Interviewer: How does a small helical protein grip a surface where greasy side chains lie among charges and exposed backbone? Our target is an antitoxin Xre/MbcA/ParS toxin-binding domain-containing protein from an unclassified Salinisphaera.

The target sequence, possibly a single domain: METEARIEDVVELLGLEGGKQQGYSRLWLAHQIAEGLPITAVDRVASIVFEEQKHLFGMIVSDATMKRRRKDKKPLSPENSERVERVARVWTVARDVFGGDDKSRRFMFKPHMLLDGKVPMEVAALNDVGADAVESLLGRLKYGSAA

The starting 94-residue minibinder: HHDDDERRVEIRFIIIVFEEMLKLLRQALKAAKNGNGGVSKSSLRKVYKKLRRAQQEFIELFADSDDDIQLFAEEAFQELFNLYKALVDIVNSQ

The predicted pose of the binder on its target:
């Protein structure tokens, strides 16, 4: 079994209001993603996860998309919201495994042989299967077998 | 200075990489012994690049690990390089 991100950590990373009152429900989070994540959640992921590597955030949501959504004061599309949530989710697992931001970034932003030379952040952002692959590797590091 | 949980992640990284590289080396060896023309030079170079990449990844992630972890990693990668050299010798003898 794979190591799973704690939904509380994902909701808090995204800064989503109401998550605590909803008991950190996965159903509630699914609805938030379907309605579109607020720009503030995107800003938090860019700042917290990427930090000095913010220039790479365009691989998750393009600069042009962000400009349009800020100008129109609209949330992200469901598709882009799903990508941002996957990034947040995999990041919280990496933080749990490595215990700190620095090693988590070194893992997430560098090519890895165990992912066929791909960058884990890029793999996680591709789709749910990619995110699951990165989480599975992190779980093997944390527990020595599939969780 | 690393606690037991940190050391376990470091050791597991080394073991997982070692097992994956062994798998790749065994696959290449079986292909060399069963093949009609042997393993291409480009295939051998790809295996070498993966091994060097894995060694570099350990350094980038865990350069701050304790000396005994560093020694374990050095011994593991040396064994993998020795196996790679043996594979090259087998392929070149065909």
């Amino acid at each position: 079994m794979e190591t799973e991100a704690r939904i509380e950590d994902v909701v808090e990373l995204l800064g989503l209001e109401g998550g605590k009152q909803q008991g950190y429900s996965r159903l509630w989070l699914a609805h938030q993603i379907a309605e579109g994540l607020p720009i503030t959640a995107v800003d938090r992921v860019a700042s917290i996860v990427f930090e000095e590597q913010k220039h790479l955030f365009g691989m998750i949501v393009s600069d042009a998309t962000m400009k349009r959504r800020r100008k129109d004061k609209k949330p992200l599309s469901p598709e882009n919201s799903e990508r941002v949530e996957r990034v947040a989710r995999v990041w919280t697992v990496a933080r749990d495994v490595f215990g700190g931001d620095d090693k988590s970034r070194r893992f997430m932003f560098k090519p890895h042989m165990l992912l066929d030379g791909k960058v884990p952040m890029e793999v996680a952002a591709l789709n749910d299967v990619g995110a699951d692959a990165v989480e599975s590797l992190l779980g093997r590091l944390k527990y020595g077998s599939a969780a | 200075h690393h606690d037991d949980d940190e050391r376990r992640v470091e050791i597991r990284f080394i073991i997982i990489v070692f097992e994956e590289m062994l798998k790749l080396l065994r696959q290449a060896l079986k292909a060399a012994k069963n093949g009609n023309g042997g393993v291409s030079k480009s295939s051998l170079r790809k295996v070498y690049k993966k091994l060097r990449r894995a060694q570099q990844e350990f350094i980038e992630l865990f350069a701050d690990s304790d000396d005994d972890i560093q020694l374990f990693a050095e011994e593991a990668f040396q064994e993998l390089f020795n196996l790679y050299k043996a594979l090259v010798d087998i392929v070149n003898s065909q």

Designer: It has to cover the nonpolar patches without stranding polar groups. Every structure and binding effect we discuss is computed, not measured. Residues numbered above 94 belong to the target, and the others we name are the binder's.

Interviewer: Does the variant with asparagine in place of Arg12 and glycine in place of Lys50 bind better or worse than the start?

Designer: Better, by prediction, so both replacements carry forward. In the binder's first helix, Arg12 hydrogen-bonds to the target backbone at Leu141 and Lys142. The shorter asparagine keeps the Leu141 bond, and Ile16 now also reaches that leucine. In the second helix, glycine gives up most of the lysine's contact with Met113. A closer fit around Leu141 may explain the gain, but neither replacement is tested alone.

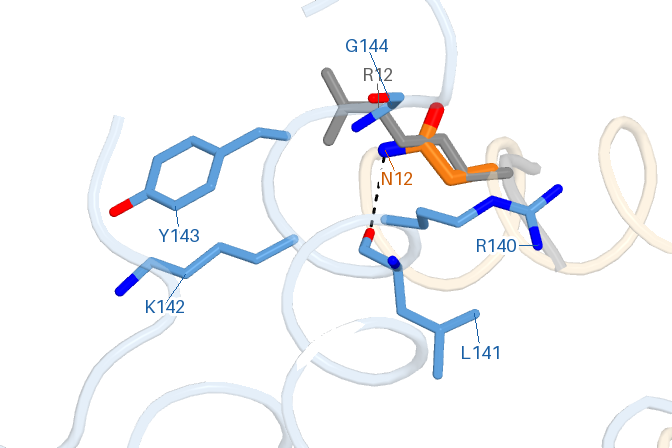
Asparagine (orange) replaces Arg12 (gray) near target residues Leu141, Lys142 and Gly144 (blue). Dashes in these pictures mark polar contacts in a single prediction; the discussion ignores those that don't recur across predictions.

Interviewer: Do glutamate in place of Lys46 and valine in place of Leu61 weaken or strengthen that new design's binding?

Designer: They weaken predicted binding. Position 46 makes no lasting target contact either way. Valine, in the second helix, still meets Arg106 and Phe107, and Glu10 gains a salt bridge to Lys103. The contacts don't explain the loss, though valine is shorter and less suited to helices than leucine.

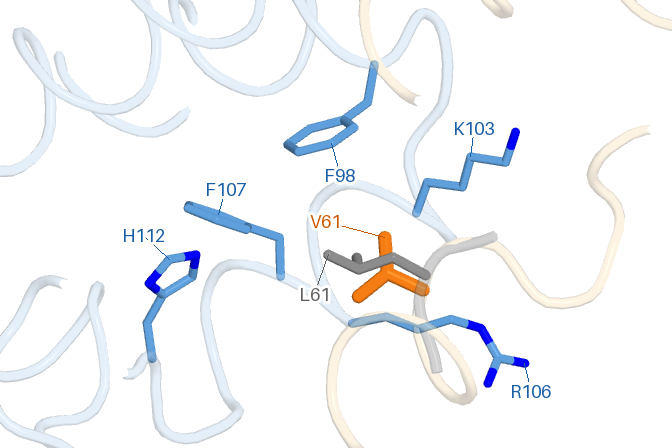
Valine replaces Leu61 near the target's Arg106 and Phe107.

Interviewer: What's the outcome of tyrosine in place of His2, valine in place of Glu20 and glutamine in place of Asp64?

Designer: A reduction in computed binding. Neutral glutamine loses the salt bridge from the binder's loop to Lys103, and position 2 loses its faint contact there. Val20 keeps Leu114 but lets go of Met113, which Val17 picks up. The missing charge pair plausibly contributes.

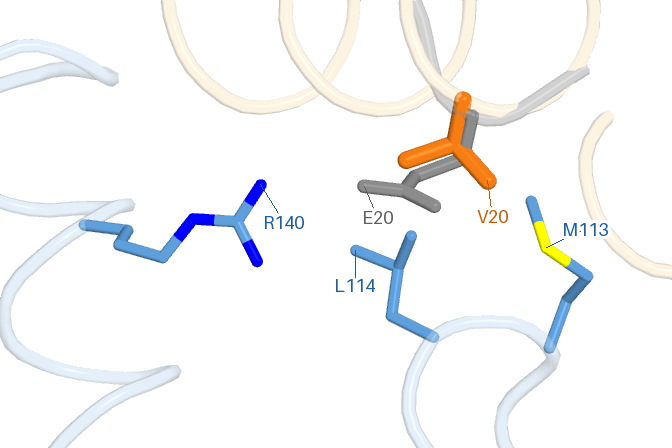
Valine replaces Glu20 near the target's Met113 and Leu114.

Interviewer: Suppose I order phenylalanine in place of Arg8 with valine in place of Asn12. Better or worse?

Designer: Far worse in the prediction, with no reliable bound arrangement. Arg8 only grazes Leu141 and Lys142, while Asn12 bonds to the target backbone. Valine's side chain cannot hydrogen-bond, which may matter, but there are no dependable new contacts to inspect.

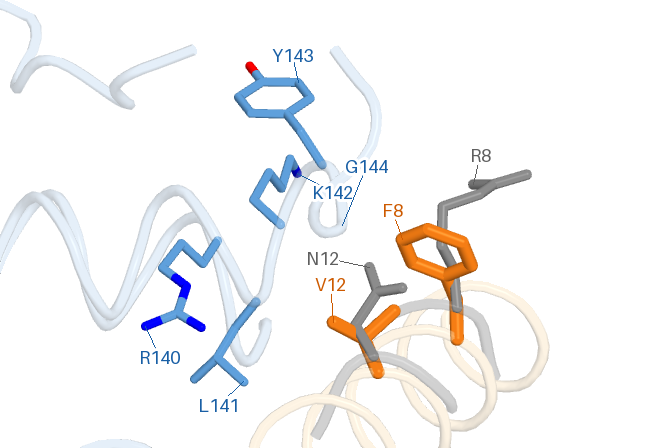
Valine replaces Asn12 and phenylalanine replaces Arg8 near the target's Leu141 and Lys142.

Interviewer: Do methionine in place of Ala54 and isoleucine in place of Phe62 weaken or strengthen binding?

Designer: They weaken modelled binding sharply, leaving the binder's placement uncertain. Both sit in the second helix, where Phe62 rests against Phe98 and Ala54 just brushes Met113. Losing the aromatic pairing or crowding the small alanine's space could be responsible.

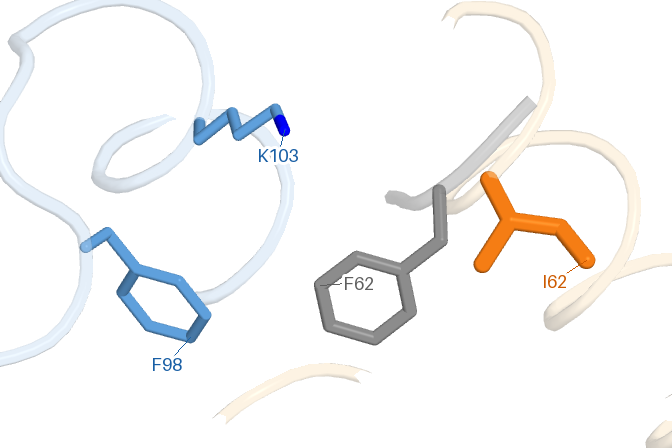
Isoleucine replaces Phe62 near the target's Phe98 and Lys103.

Interviewer: What comes of tryptophan in place of Arg8, tyrosine in place of Arg53 and proline in place of Glu57?

Designer: A large predicted reduction, without a trustworthy complex. In the best design so far, Arg53 lies against Met113, and Glu57 hydrogen-bonds to His112 and the Met113 backbone. Proline cannot supply those side-chain bonds and probably distorts the second helix, although the new aromatics may also contribute.

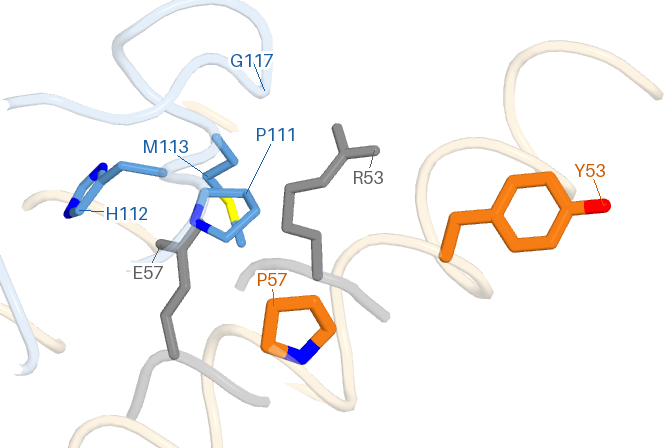
Proline replaces Glu57 and tyrosine replaces Arg53 near the target's His112 and Met113.

Interviewer: Is binding better or worse with isoleucine in place of Val9 and alanine in place of Glu60?

Designer: Worse; expected binding drops. In the first helix, Val9 touches Val97, Phe98 and Leu141, whereas the larger isoleucine loses Phe98, perhaps fitting less neatly. Position 60 trades contact with Lys110 for a bond from its backbone to Arg106. New hydrogen bonds from Arg8 and Glu19 apparently don't compensate.

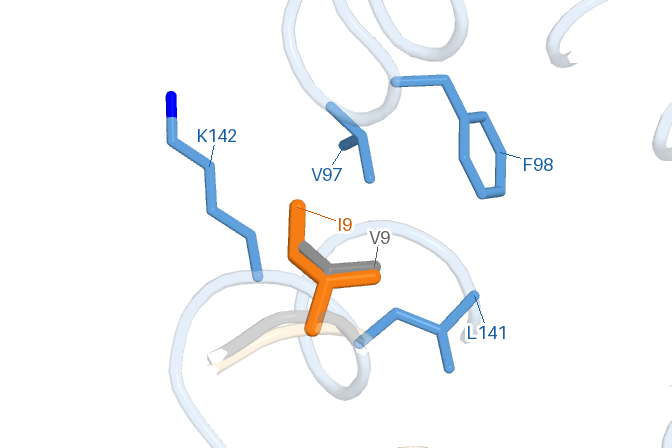
Isoleucine replaces Val9 near the target's Val97, Phe98 and Leu141.

Interviewer: Do aspartate in place of Phe13 and serine in place of Glu60 strengthen or weaken it?

Designer: They greatly weaken computed binding, and no convincing complex emerges. Phe13, in the first helix, covers Leu141, while Glu60 leans on Lys110. Putting a charge against leucine likely costs hydration without offering a polar partner in return.

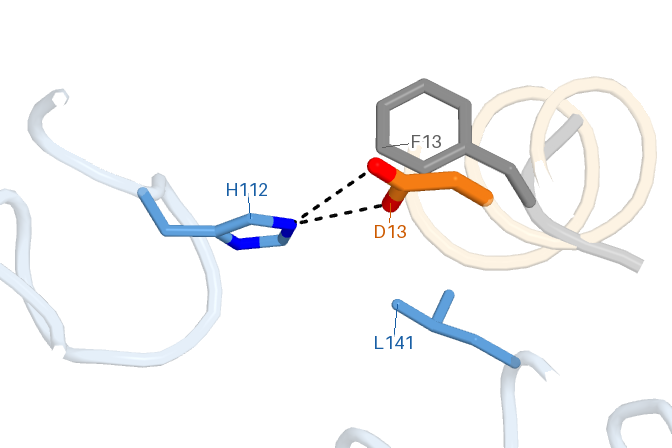
Aspartate replaces Phe13 near the target's His112 and Leu141.

Interviewer: What's the outcome of histidine in place of Asp5, lysine in place of Glu20 and glycine in place of Ala54?

Designer: A predicted improvement, and all three join the best design so far. Asp5 has no stable partner, but histidine hydrogen-bonds to the backbone of Asp96 and Val97 and lies against Val97 and Lys142. Lys20 preserves contact with Met113 and Leu114, Val17 gains Met113, and position 54 stays marginal. Extending the first helix's grip is a plausible reason, though the effects aren't separated.

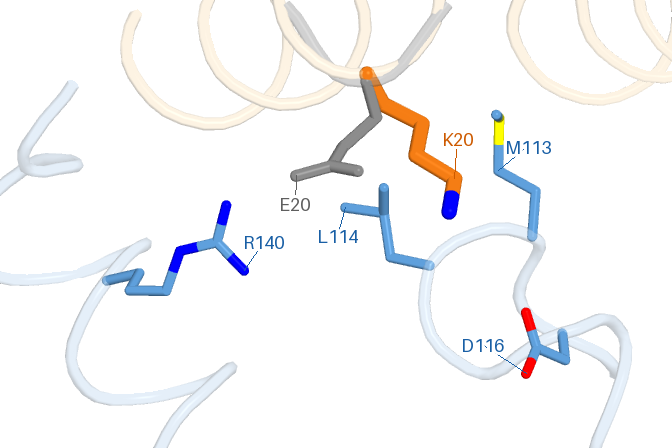
Lysine replaces Glu20 near the target's Met113, Leu114 and Asp116.

Interviewer: Would aspartate in place of His2, valine in place of His5 and methionine in place of Asn12 bind better or worse?

Designer: Much worse, as modelled. Val5 retains only Lys142, and Met12 still touches Leu141 and Gly144, but both positions lose their hydrogen bonds to the target backbone. Ile16 also loses Leu141, and Asp2 has no regular partner. This suggests that greasy contact cannot substitute for those bonds.

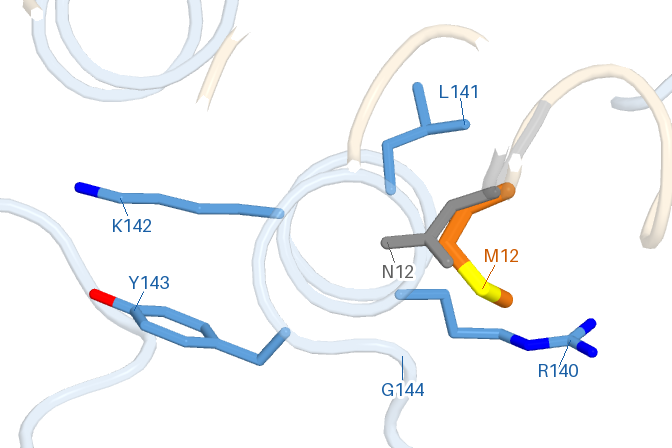
Methionine replaces Asn12 near the target's Leu141 and Gly144.

Interviewer: Do tyrosine in place of Asn12 and glycine in place of Lys20 weaken or strengthen binding?

Designer: They weaken it greatly in the prediction. Tyrosine spreads across Leu141 through Gly144 but lacks asparagine's backbone bond. Glycine nearly abandons Met113 and Leu114 and may loosen the helix. His5 also stops resting on Val97, while Glu19 gains a salt bridge to Arg140. A side chain's wider reach need not mean a better fit.

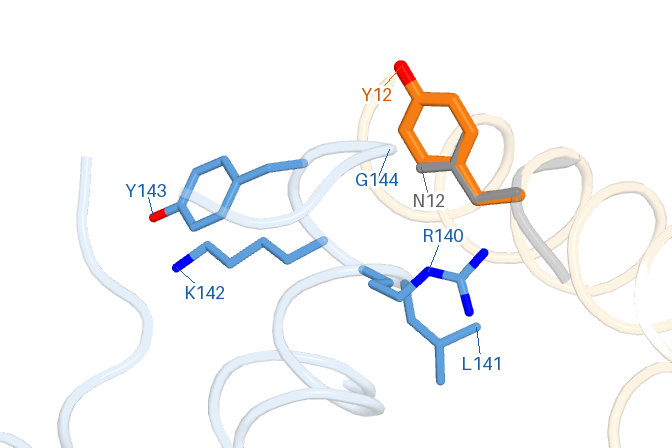
Tyrosine replaces Asn12 near the target's Leu141, Lys142, Tyr143 and Gly144.

Interviewer: What happens with tyrosine in place of Phe13 and proline in place of Glu57?

Designer: A large fall in computed binding, with no dependable placement. Proline again removes the side chain that engages His112 and Met113, and it may bend the helix. Tyrosine adds a hydroxyl to the ring covering Leu141, but its own effect remains unknown.

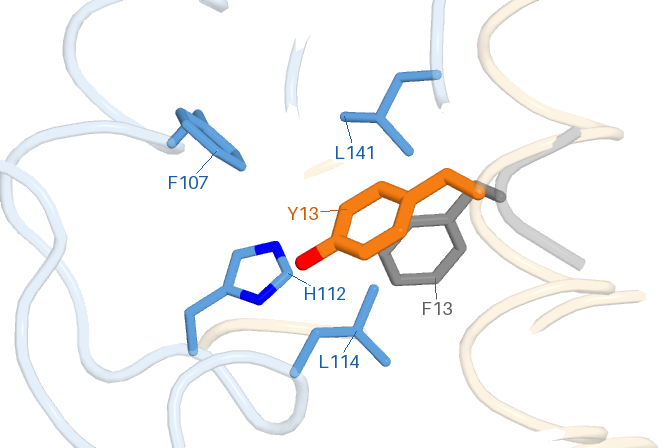
Tyrosine replaces Phe13 near the target's Phe107, His112, Leu114 and Leu141.

Interviewer: Is a variant with tryptophan in place of Glu57 and glutamine in place of Leu61 better or worse?

Designer: Far worse, by prediction. Tryptophan bonds to the backbone of Pro111 instead of Met113, and Arg53 loses Met113 too. Glutamine keeps Arg106 and Phe107 and adds hydrogen bonds, while Glu6 pairs with Lys103. The extra contacts don't explain the decline; bulk at 57 or polarity beside Phe107 might.

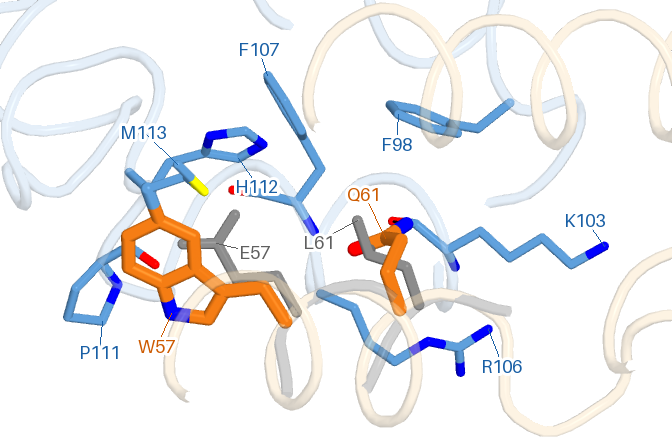
Tryptophan replaces Glu57 and glutamine replaces Leu61 near the target's Phe107, Pro111 and Met113.

Interviewer: Do aspartate in place of Asn12 and asparagine in place of Glu57 weaken or strengthen binding?

Designer: They weaken expected binding. Aspartate bonds to the backbone of Gly144 instead of Leu141, and Ile16 loses Leu141. Asn57 keeps the Met113 backbone bond and adds one to Pro111. Unlike asparagine, a charged aspartate side chain cannot donate a hydrogen bond to a carbonyl, which may be the difficulty at 12.

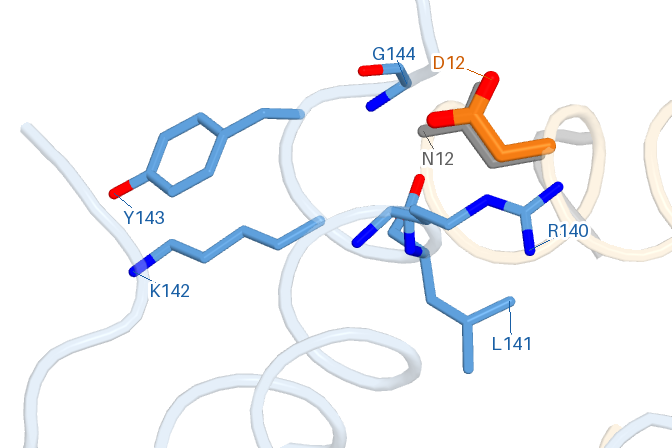
Aspartate replaces Asn12 near the target's Leu141 and Gly144.

Interviewer: What's the outcome of leucine in place of Ile16 with asparagine in place of Glu57?

Designer: An improvement in modelled binding, and both are kept. Leucine meets the same Leu114, Arg140 and Leu141 as isoleucine. Asn57 again bonds to the Pro111 and Met113 backbone, while Phe13 gains His112 and Arg53 gains Pro111. His5 loses its Asp96 bond, and Val9 loses Phe98. A closer hold on the target's loop or leucine's liking for helices could outweigh those losses.

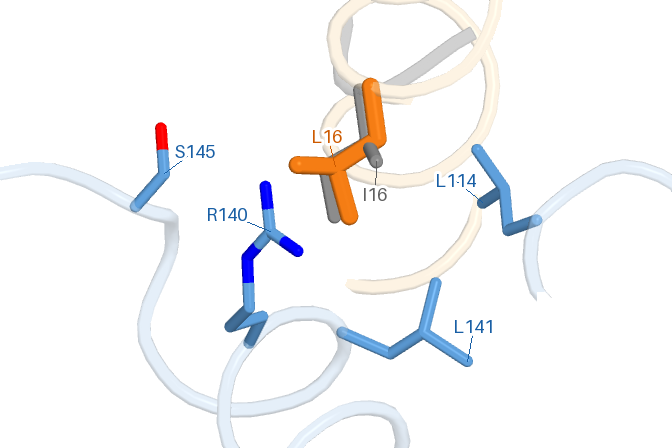
Leucine replaces Ile16 near the target's Leu114, Arg140 and Leu141.

Interviewer: Against that design, are threonine in place of Glu19, histidine in place of Lys20 and asparagine in place of Leu61 better or worse?

Designer: Worse; predicted binding drops. Lys20 by now forms a salt bridge with Asp116, which histidine loses despite keeping Met113 and Leu114. Asn61 retains Phe98 and Phe107 but loses Arg106, and Thr19 gives up a glancing contact with Ser145. Both the lost charge pair and a polar group beside aromatic rings could count.

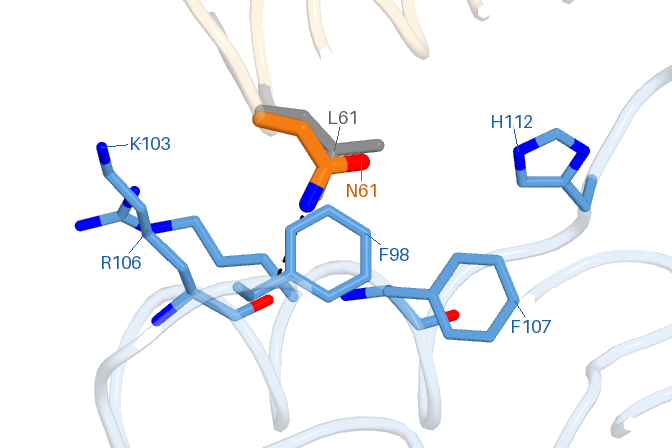
Asparagine replaces Leu61 near the target's Phe98, Arg106 and Phe107.

Interviewer: Do glutamate in place of Leu16 and alanine in place of Val17 strengthen or weaken binding?

Designer: They weaken it severely in the computation, leaving the bound arrangement unresolved. Leu16 and Val17 together cover Met113, Leu114 and Leu141. Adding charge and trimming hydrocarbon probably spoils this greasy center, even with the target's Arg140 nearby.

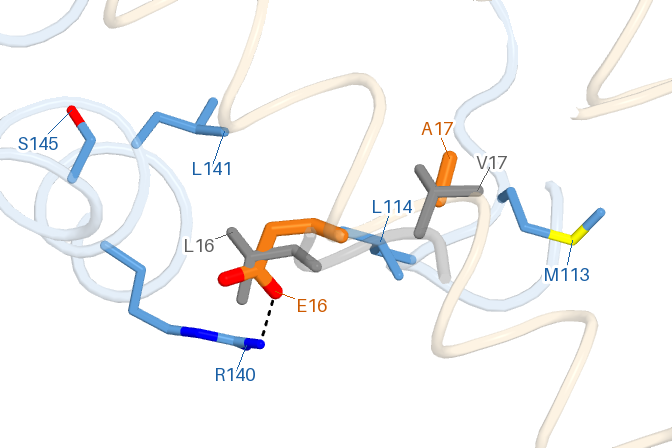
Glutamate replaces Leu16 and alanine replaces Val17 near the target's Met113, Leu114 and Leu141.

Interviewer: What comes of tyrosine in place of Glu10, phenylalanine in place of Val17 and alanine in place of Lys20?

Designer: A large reduction in predicted binding. Phe17 keeps Met113 but loses Leu114, and Ala20 loses Asp116 and Met113 and hardly reaches Leu114. Phe13, Arg53 and Asn57 each lose a contact with the same loop, suggesting a disturbed fit. Gains elsewhere, including a hydrogen bond from Tyr10 to Lys103, seem insufficient.

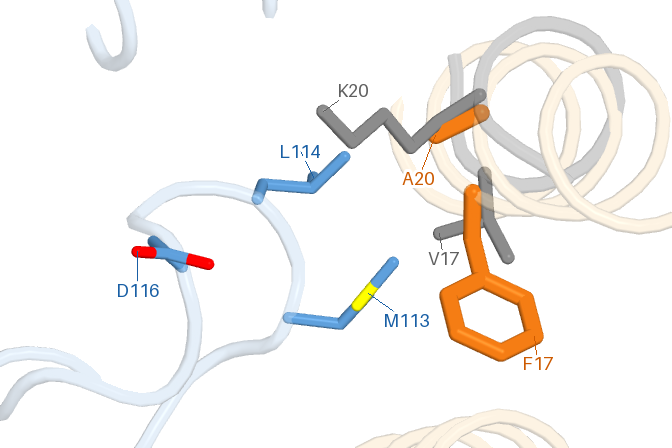
Alanine replaces Lys20 and phenylalanine replaces Val17 near the target's Met113, Leu114 and Asp116.

Interviewer: Which design comes out best overall?

Designer: The one carrying His5, Asn12, Leu16, Lys20, Gly50, Gly54 and Asn57. It is predicted to bind far better than the start, with a confidently modelled interface.

Its sequence: HHDDHERRVEINFIILVFEKMLKLLRQALKAAKNGNGGVSKSSLRKVYKGLRRGQQNFIELFADSDDDIQLFAEEAFQELFNLYKALVDIVNSQ

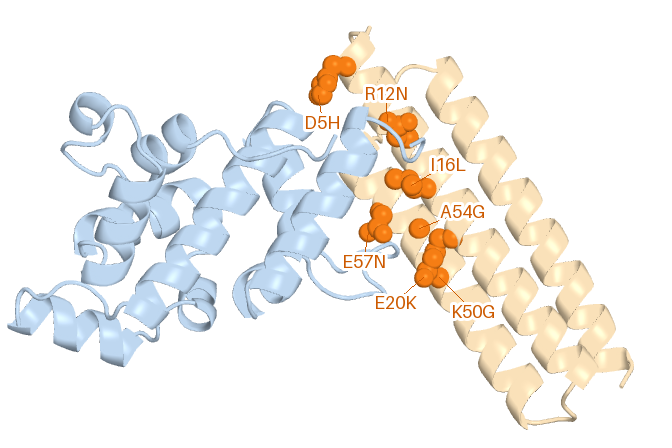
The final complex shows the target in pale blue and the binder in pale orange, with side chains that differ from the start as orange spheres.

Interviewer: What does this target want from a binder?

Designer: The predictions favor a nonpolar stripe on the first helix, with Val9, Phe13, Leu16, Val17 and Met21 covering the target's Val97, Leu141, Leu114 and Met113. On the second helix, they favor hydrophobic Leu61 and Phe62 against the patch formed by Phe98 and Phe107.

Around that core, they favor polar side chains that bond to target backbone, namely His5, Asn12 and Asn57, and complementary charges, with Lys20 facing Asp116 and Asp64 facing Lys103.

Because replacements come in groups, each preference is an inference. With that caution, the predictions favor avoiding acids at 13 and 16, greasy or acidic substitutes for Asn12, tiny side chains at 20, proline or tryptophan at 57, and shorter or polar residues at 61.